Student: The target is a DUF1905 domain-containing protein from Actinomycetes.

Target sequence: MAGTGRSTAAGTRFEFEAELWRWQARTDSWVFLALPEQVSDEIADLPLPPAGFGSVKVAVTLGGSRWSTSIFPDAGRRTYVLPVKAAVRRAEKVDVGDVVRVGVETLG

Starting minibinder: HLSLAERLRIIKQQLLRQAREMLDDFSGQGSKKVDEIIKDLRSVLDAFEKGGFKGFKEQAAKLLKKHPESTFLAAVIKYIKQEIEERMMSQ

Modelled complex:
Amino acid sequence: MAGTGRSTAAGTRFEFEAELWRWQARTDSWVFLALPEQVSDEIADLPLPPAGFGSVKVAVTLGGSRWSTSIFPDAGRRTYVLPVKAAVRRAEKVDVGDVVRVGVETLG
Amino acid sequence: HLSLAERLRIIKQQLLRQAREMLDDFSGQGSKKVDEIIKDLRSVLDAFEKGGFKGFKEQAAKLLKKHPESTFLAAVIKYIKQEIEERMMSQ
């Protein structure tokens, strides 16, 4: 049961596990994780400010790392994807193929 | 009181700001190719700012030809195009 006592759409929190993926390995080397489909649907339904651009700004917790980022709807808009920068991967000693526990909070 | 032109300008600046923030968030991957693609995507946004949707389309077409293998570039361009069409062209 998510969100008991939440005051606004900004500040909505989710936690999930996700695998780190490499987006298209040909000439591109982005490392992402995908938010679960259910979490993605809940975020898409939030009454966020009219930034309806489709990307959402979130605060992220992964291990001891905390940062903010944009999440981007994947082609077909099935899930959001979240970039995991090289500095975070080094700090947390994680890489493509690892499953990580992620906390996200919408920032609006 | 706000004219159609003023409303569209506000929406345009909102789209530009959010897209630029997204590109900043997608940087820092430790790859020269990624850095090049991000720089080129910024140029698409610059072209949109200066020349509106026509400027966006012209620059985007150039970059799709320059990076035909980049599915990320194609996905981001497609998404931005859809957002412009949906929010600024009113149907």
């Amino acid at each position: 049961m998510a969100g008991t006592g939440r005051s606004t759409a900004a500040g909505t929190r989710f936690e999930f596990e996700a695998e780190l993926w490499r987006w298209q390995a040909r000439t591109d080397s982005w490392v992402f994780l995908a938010l679960p489909e259910q979490v993605s649907d809940e975020i898409a339904d939030l009454p966020l400010p009219p930034a309806g651009f489709g990307s959402v700004k979130v605060a992220v917790t992964l291990g001891g790392s905390r940062w903010s980022t944009s999440i981007f709807p994947d082609a077909g808009r099935r899930t959001y994807v979240l970039p995991v920068k090289a500095a975070v991967r080094r700090a947390e000693k994680v890489d493509v193929g690892d499953v990580v526990r992620v906390g996200v909070e919408t920032l609006g | 009181h706000l004219s159609l032109a003023e409303r569209l300008r506000i929406i345009k600046q909102q789209l530009l700001r959010q897209a630029r923030e997204m590109l900043d968030d997608f940087s820092g991957q430790g790859s020269k190719k990624v850095d090049e693609i991000i720089k080129d995507l910024r140029s698409v946004l610059d072209a949109f700012e200066k020349g509106g949707f026509k400027g966006f389309k012209e620059q985007a077409a150039k970059l799709l030809k320059k990076h035909p293998e980049s599915t990320f570039l194609a996905a981001v361009i497609k998404y931005i195009k859809q957002e412009i069409e949906e929010r600024m062209m009113s149907q």

Tutor: All structures and binding changes here are computed predictions, not measurements.

Student: What happens with glutamine in place of the binder's Glu69 and Glu83, and isoleucine in place of its Phe72?

Tutor: These mutations are expected to hurt greatly. In the starting design, our reference, binder Phe72 rests against target Trp23, Trp30 and Phe32, while binder Glu83 hydrogen-bonds to the backbone of target Phe53. Isoleucine may fill that aromatic cluster poorly, but the design has no reliable pose to confirm it.

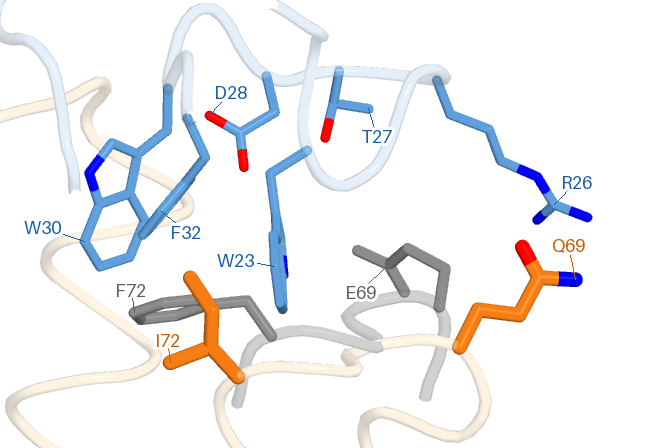
Isoleucine at binder position 72 and glutamine at 69 appear with target Trp23, Arg26 and Trp30, with old side chains gray, new ones orange and target residues blue. Throughout, dashed lines are the polar contacts of just the one model drawn; the text goes by what most predictions agree on, which may be fewer bonds.

Student: What about tyrosine in place of each of the binder's Gln18, Asp25 and Gln29?

Tutor: That is expected to hurt severely, and the binder's placement becomes uncertain. In the reference, binder Asp25 forms a salt bridge with target Lys57 and hydrogen-bonds to target Ser70, while binder Gln29 bonds to the target's Arg89 and Val31 backbone. Bulky rings probably cannot reproduce this polar network.

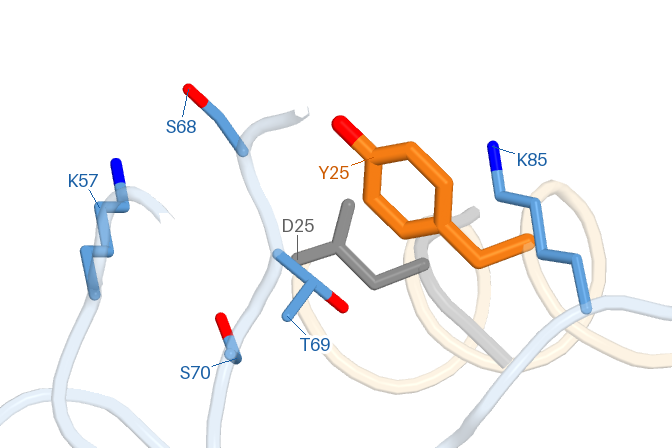
Tyrosine in place of binder Asp25 is shown with target Lys57, Thr69 and Ser70.

Student: And valine in place of binder Gln18, with methionine in place of Tyr79?

Tutor: This pair is expected to help greatly, and the design becomes the reference. Binder Val18 keeps the contact with target Phe53 and adds target Gly52. Binder Tyr79 lay against target Phe72 and Pro73, whereas methionine meets Phe53, perhaps giving that ring a better nonpolar enclosure. Target Lys57 also switches its salt bridge from binder Asp25 to Glu21. Neither mutation can take the credit alone.

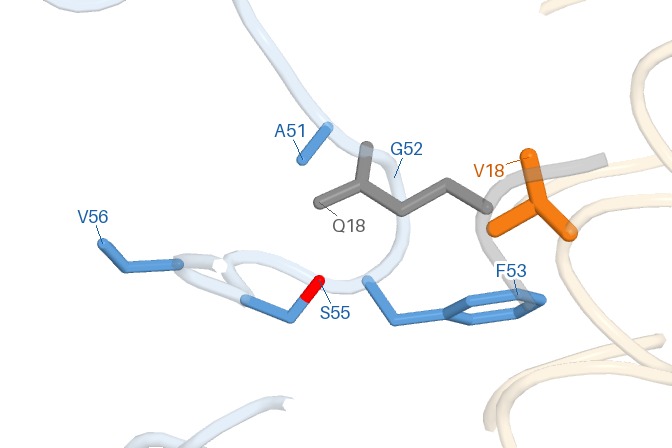
Valine in place of binder Gln18 is shown with target Gly52 and Phe53.

Student: How about tryptophan in place of binder Asp24 and valine in place of Glu83?

Tutor: Together they are expected to hurt badly. In the reference, the binder's Asp24 backbone bonds to target Lys85, and binder Glu83 leans on target Phe53. Removing acids from a binder that faces lysines could be costly, but with no trustworthy pose the cause stays open.

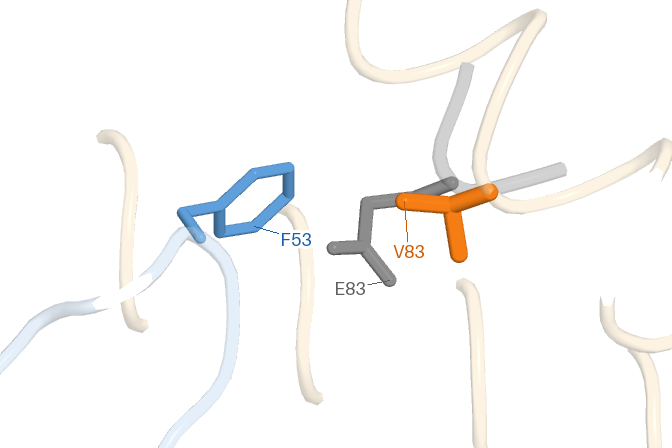
Valine in place of binder Glu83 is overlaid on the reference pose beside target Phe53.

Student: Suppose the binder has valine in place of Ala19, leucine in place of Phe72 and lysine in place of Glu83?

Tutor: Expect that to hurt greatly. Binder Ala19 and Glu83 both touch target Phe53, where extra bulk or a reversed charge may fit poorly. Leucine also offers target Trp23 and Trp30 no aromatic face. These are guesses, since no dependable complex emerges.

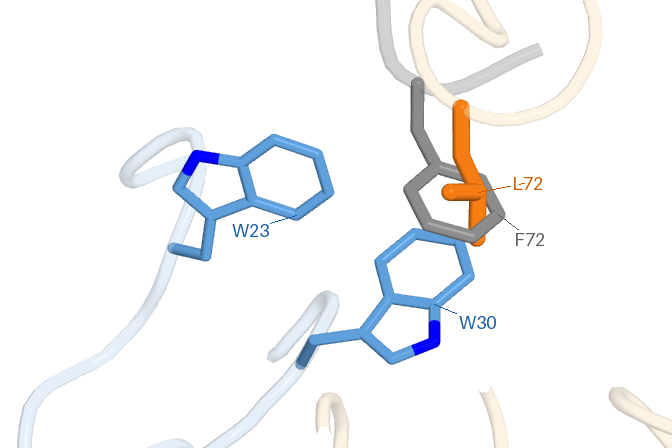
Leucine in place of binder Phe72 is overlaid on the reference pose with target Trp23 and Trp30.

Student: What of aspartate in place of both binder Phe26 and Glu69, plus serine in place of Glu83?

Tutor: This combination is expected to hurt sharply, leaving the pose unresolved. Binder Phe26, ending the first helix, nestles among target Trp30, Phe32 and Phe72 in the reference. Burying a carboxylate there would probably be expensive. Binder Glu69 has no stable contact to lose, though serine at 83 may leave target Phe53 less covered.

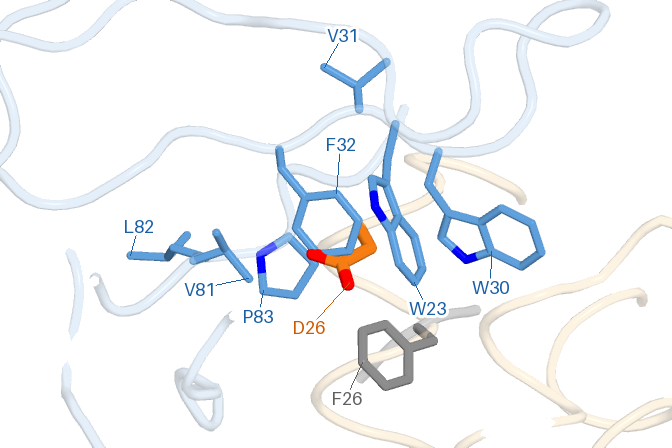
Aspartate in place of binder Phe26 is overlaid on the reference pose with target Trp30, Phe32 and Pro83.

Student: In the loop after the binder's first helix, what about aspartate in place of Ser27, tyrosine in place of Gly28 and tryptophan in place of Gln29?

Tutor: The rewritten loop is expected to hurt a great deal, and the binder cannot be placed reliably. The original loop's backbone hydrogen-bonds to target Lys85, Ala86 and Arg89, and its Gln29 side chain bonds to the backbone of target Val31 and Val84. Such a close approach may need glycine's flexibility and glutamine's slim amide.

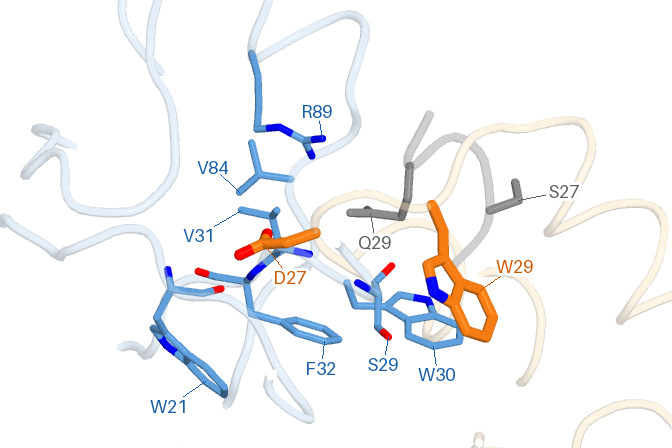
Tryptophan at binder position 29 and aspartate at 27 are overlaid on the reference pose with target Trp30, Val31 and Arg89.

Student: What follows from glutamine in place of binder Val18, leucine in place of Phe26 and threonine in place of Val34?

Tutor: These are expected to help, so this design is the new reference. Binder Leu26 keeps the backbone bond to target Trp30 and touches target Phe32 and Pro83, suggesting that a nonaromatic hydrophobe can serve here. On the binder's second helix, Thr34 reaches target Ser29 as well as Trp30, and binder Ile38 regains contact with that tryptophan. Binder Gln18 shifts to target Ala51. Which change matters most is unclear.

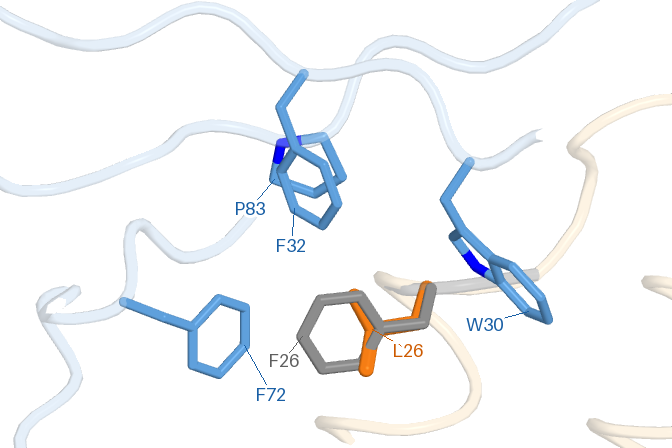
Leucine in place of binder Phe26 is shown with target Trp30, Phe32 and Pro83.

Student: And glycine in place of binder Glu21, leucine in place of Ile38 and tyrosine in place of Phe72?

Tutor: They are expected to hurt heavily, with no credible pose to inspect. Glycine cannot keep the salt bridge to target Lys57 and may loosen the first helix. Binder Ile38 and Phe72 both touch target Trp30, where different branching or an added hydroxyl could spoil the fit.

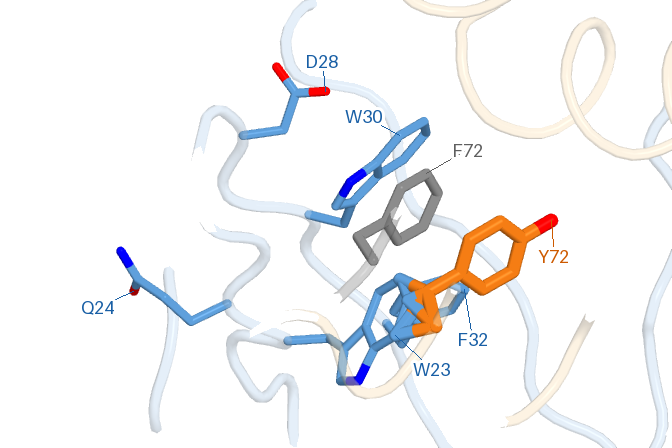
Tyrosine in place of binder Phe72 is shown with target Trp23, Trp30 and Phe32.

Student: How does the binder fare with methionine in place of Thr34 and threonine in place of Glu69?

Tutor: The pair is expected to hurt. Binder Met34 still touches target Trp30 but trades target Ser29 for Asp28, while position 69 now only grazes target Thr27. Binder Ile37 and Ile38 lose target Trp30, and binder Phe72 loses target Trp23. The longer methionine may displace its neighbors, outweighing a restored salt bridge between binder Asp25 and target Lys57.

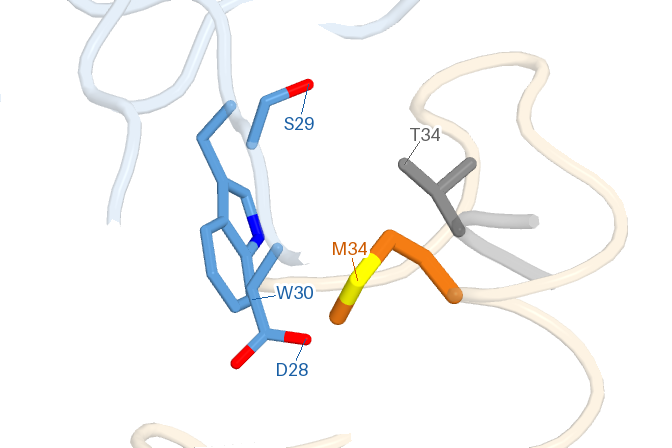
Methionine in place of binder Thr34 is shown with target Asp28, Ser29 and Trp30.

Student: What about isoleucine in place of both binder Asp25 and Phe72, with valine in place of Glu83?

Tutor: This set is also expected to hurt. Binder Ile25 gains nonpolar contact with target Phe72 and Pro83 but gives up hydrogen bonding to target Ser70, plausibly a poor exchange. Binder Ile72 still reaches target Trp23 and Trp30, and binder Val83 still meets target Phe53, so neither substitution necessarily prevents docking.

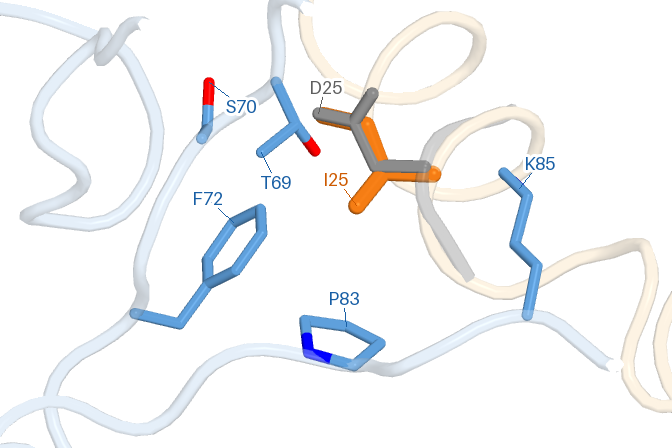
Isoleucine in place of binder Asp25 is shown with target Ser70, Phe72 and Pro83.

Student: Consider phenylalanine in place of binder Asp25, glutamate in place of Gln29 and histidine in place of Ser70.

Tutor: Those are expected to hurt greatly. Binder Phe25 loses the hydrogen bonds to target Ser70, and binder Glu29 loses those to target Val31, Val84 and Arg89. Unlike glutamine, charged glutamate cannot donate a hydrogen bond to a backbone carbonyl, which may explain part of this. Binder His70 touches target Ala25 instead of bonding to target Asp28.

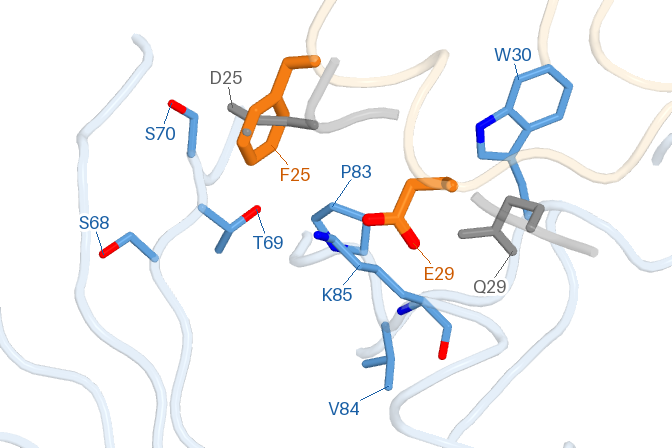
Glutamate at binder position 29 and phenylalanine at 25 appear with target Ser70, Pro83 and Val84.

Student: What happens with asparagine in place of binder Gln18, phenylalanine in place of Leu26 and serine in place of Thr71?

Tutor: The mutations are expected to help, and they carry forward into the reference. Binder Asn18 contacts target Gly52 and Phe53 instead of Ala51, and the restored ring at 26 reaches target Phe72. Where binder Thr71 simply rested on target Gln24, serine hydrogen-bonds to both Gln24 and neighboring Trp23. Fuller packing and added polar contacts may both contribute.

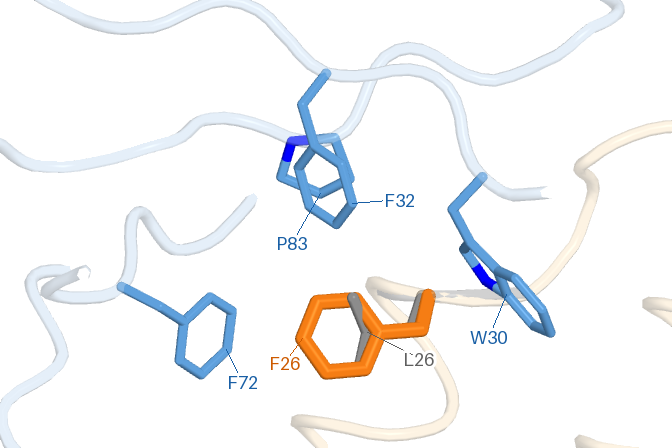
Phenylalanine in place of binder Leu26 is shown with target Phe32, Phe72 and Pro83.

Student: And glycine in place of binder Glu21, aspartate in place of Ser70 and leucine in place of Phe72?

Tutor: Expect these to hurt. The salt bridge to target Lys57 disappears, and binder Asp70, although bonded to target Trp30, sits near target Asp28, where like charges probably repel. Binder Leu72 keeps the same aromatic partners as phenylalanine, so its contacts reveal no clear penalty.

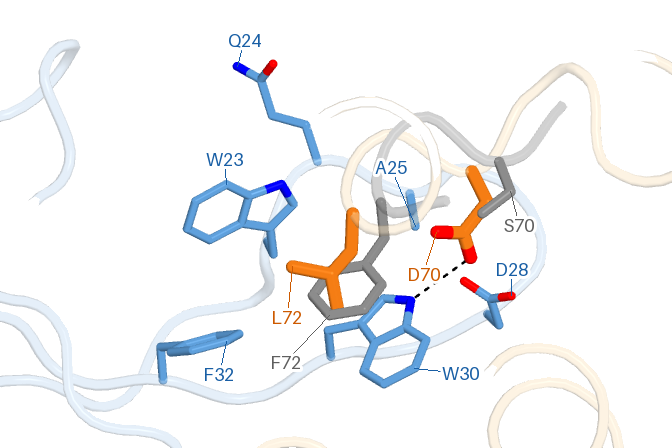
Leucine at binder position 72 and aspartate at 70 appear with target Trp23, Asp28 and Trp30.

Student: How about valine in place of binder Ile37, glutamine in place of Ser70 and arginine in place of Phe72?

Tutor: That combination is expected to hurt severely. Binder Val37 retains target Trp30, and position 70 stays marginal. Binder Arg72, however, loses target Phe32, and neighboring Ser71 loses its bond to target Trp23. A charged group may sit badly in this aromatic cluster.

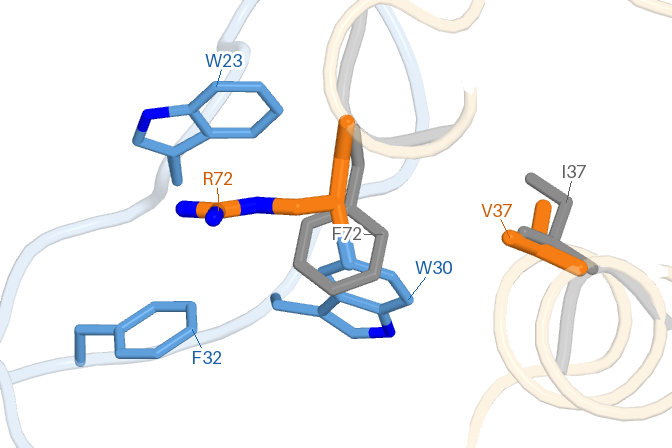
Arginine at binder position 72 and valine at 37 appear with target Trp23, Trp30 and Phe32.

Student: What about glycine in place of binder Leu15, phenylalanine in place of Met22 and valine in place of Asp25?

Tutor: These are expected to hurt a great deal. Binder Phe22 touches target Phe53 and Phe72 just as methionine does, but binder Val25 forfeits the side-chain bonds to target Thr69 and Ser70. Binder Leu15 only brushes the target, so any harm from glycine may come through a less stable helix.

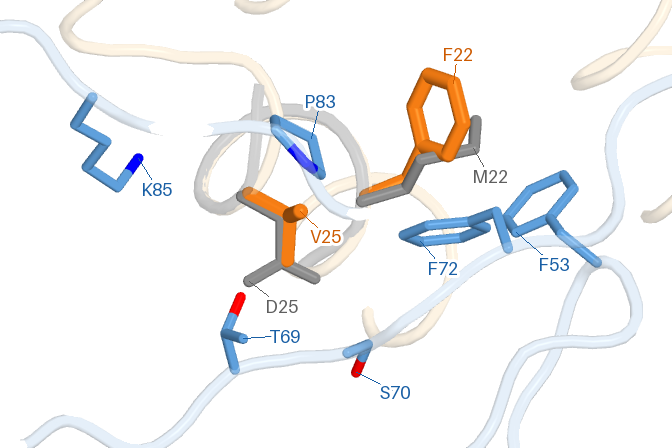
Valine at binder position 25 and phenylalanine at 22 appear with target Phe53, Thr69 and Ser70.

Student: Which design ranks best overall?

Tutor: The one that differs from the start by Asn18, Thr34, Ser71 and Met79, which together are expected to help binding greatly.

Its sequence is: HLSLAERLRIIKQQLLRNAREMLDDFSGQGSKKTDEIIKDLRSVLDAFEKGGFKGFKEQAAKLLKKHPESSFLAAVIKMIKQEIEERMMSQ

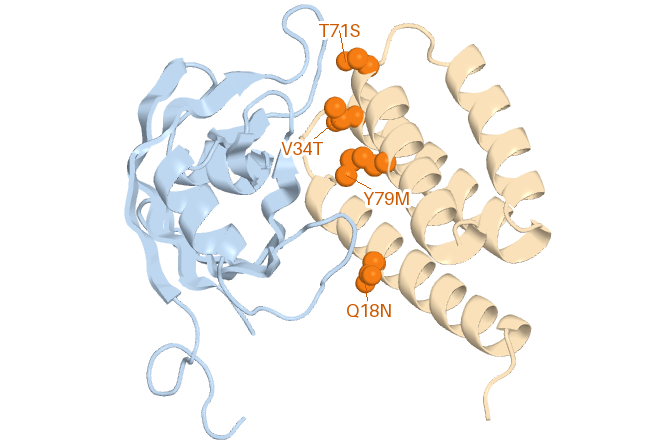
The whole complex shows the target in pale blue and the binder in pale orange, with side chains that differ from the start as orange spheres.

Student: So what does this target want from a binder?

Tutor: The predictions favor nonpolar cover for its aromatic residues. Binder Ala19, Met22, Met79 and Ile80 surround target Phe53, flanked by binder Asn18 and Glu83. Binder Thr34, Ile37 and Ile38 cover target Trp30. Binder position 72 does best as phenylalanine, and position 26 accepts phenylalanine or leucine against target Phe32.

They also favor precise polar partners: binder Glu21 for target Lys57, binder Asp25 for target Thr69 and Ser70, binder Gly28 and Gln29 for the target's backbone and Arg89, and binder Ser71 for target Trp23 and Gln24.

On the binder, they disfavor hydrophobic residues at 25, charge at 26 or 72, bulky rings at 28 and 29, acid at 29 or 70, glycine in the first helix, and replacing Glu83. Since every design combines mutations, each single-position preference remains an inference.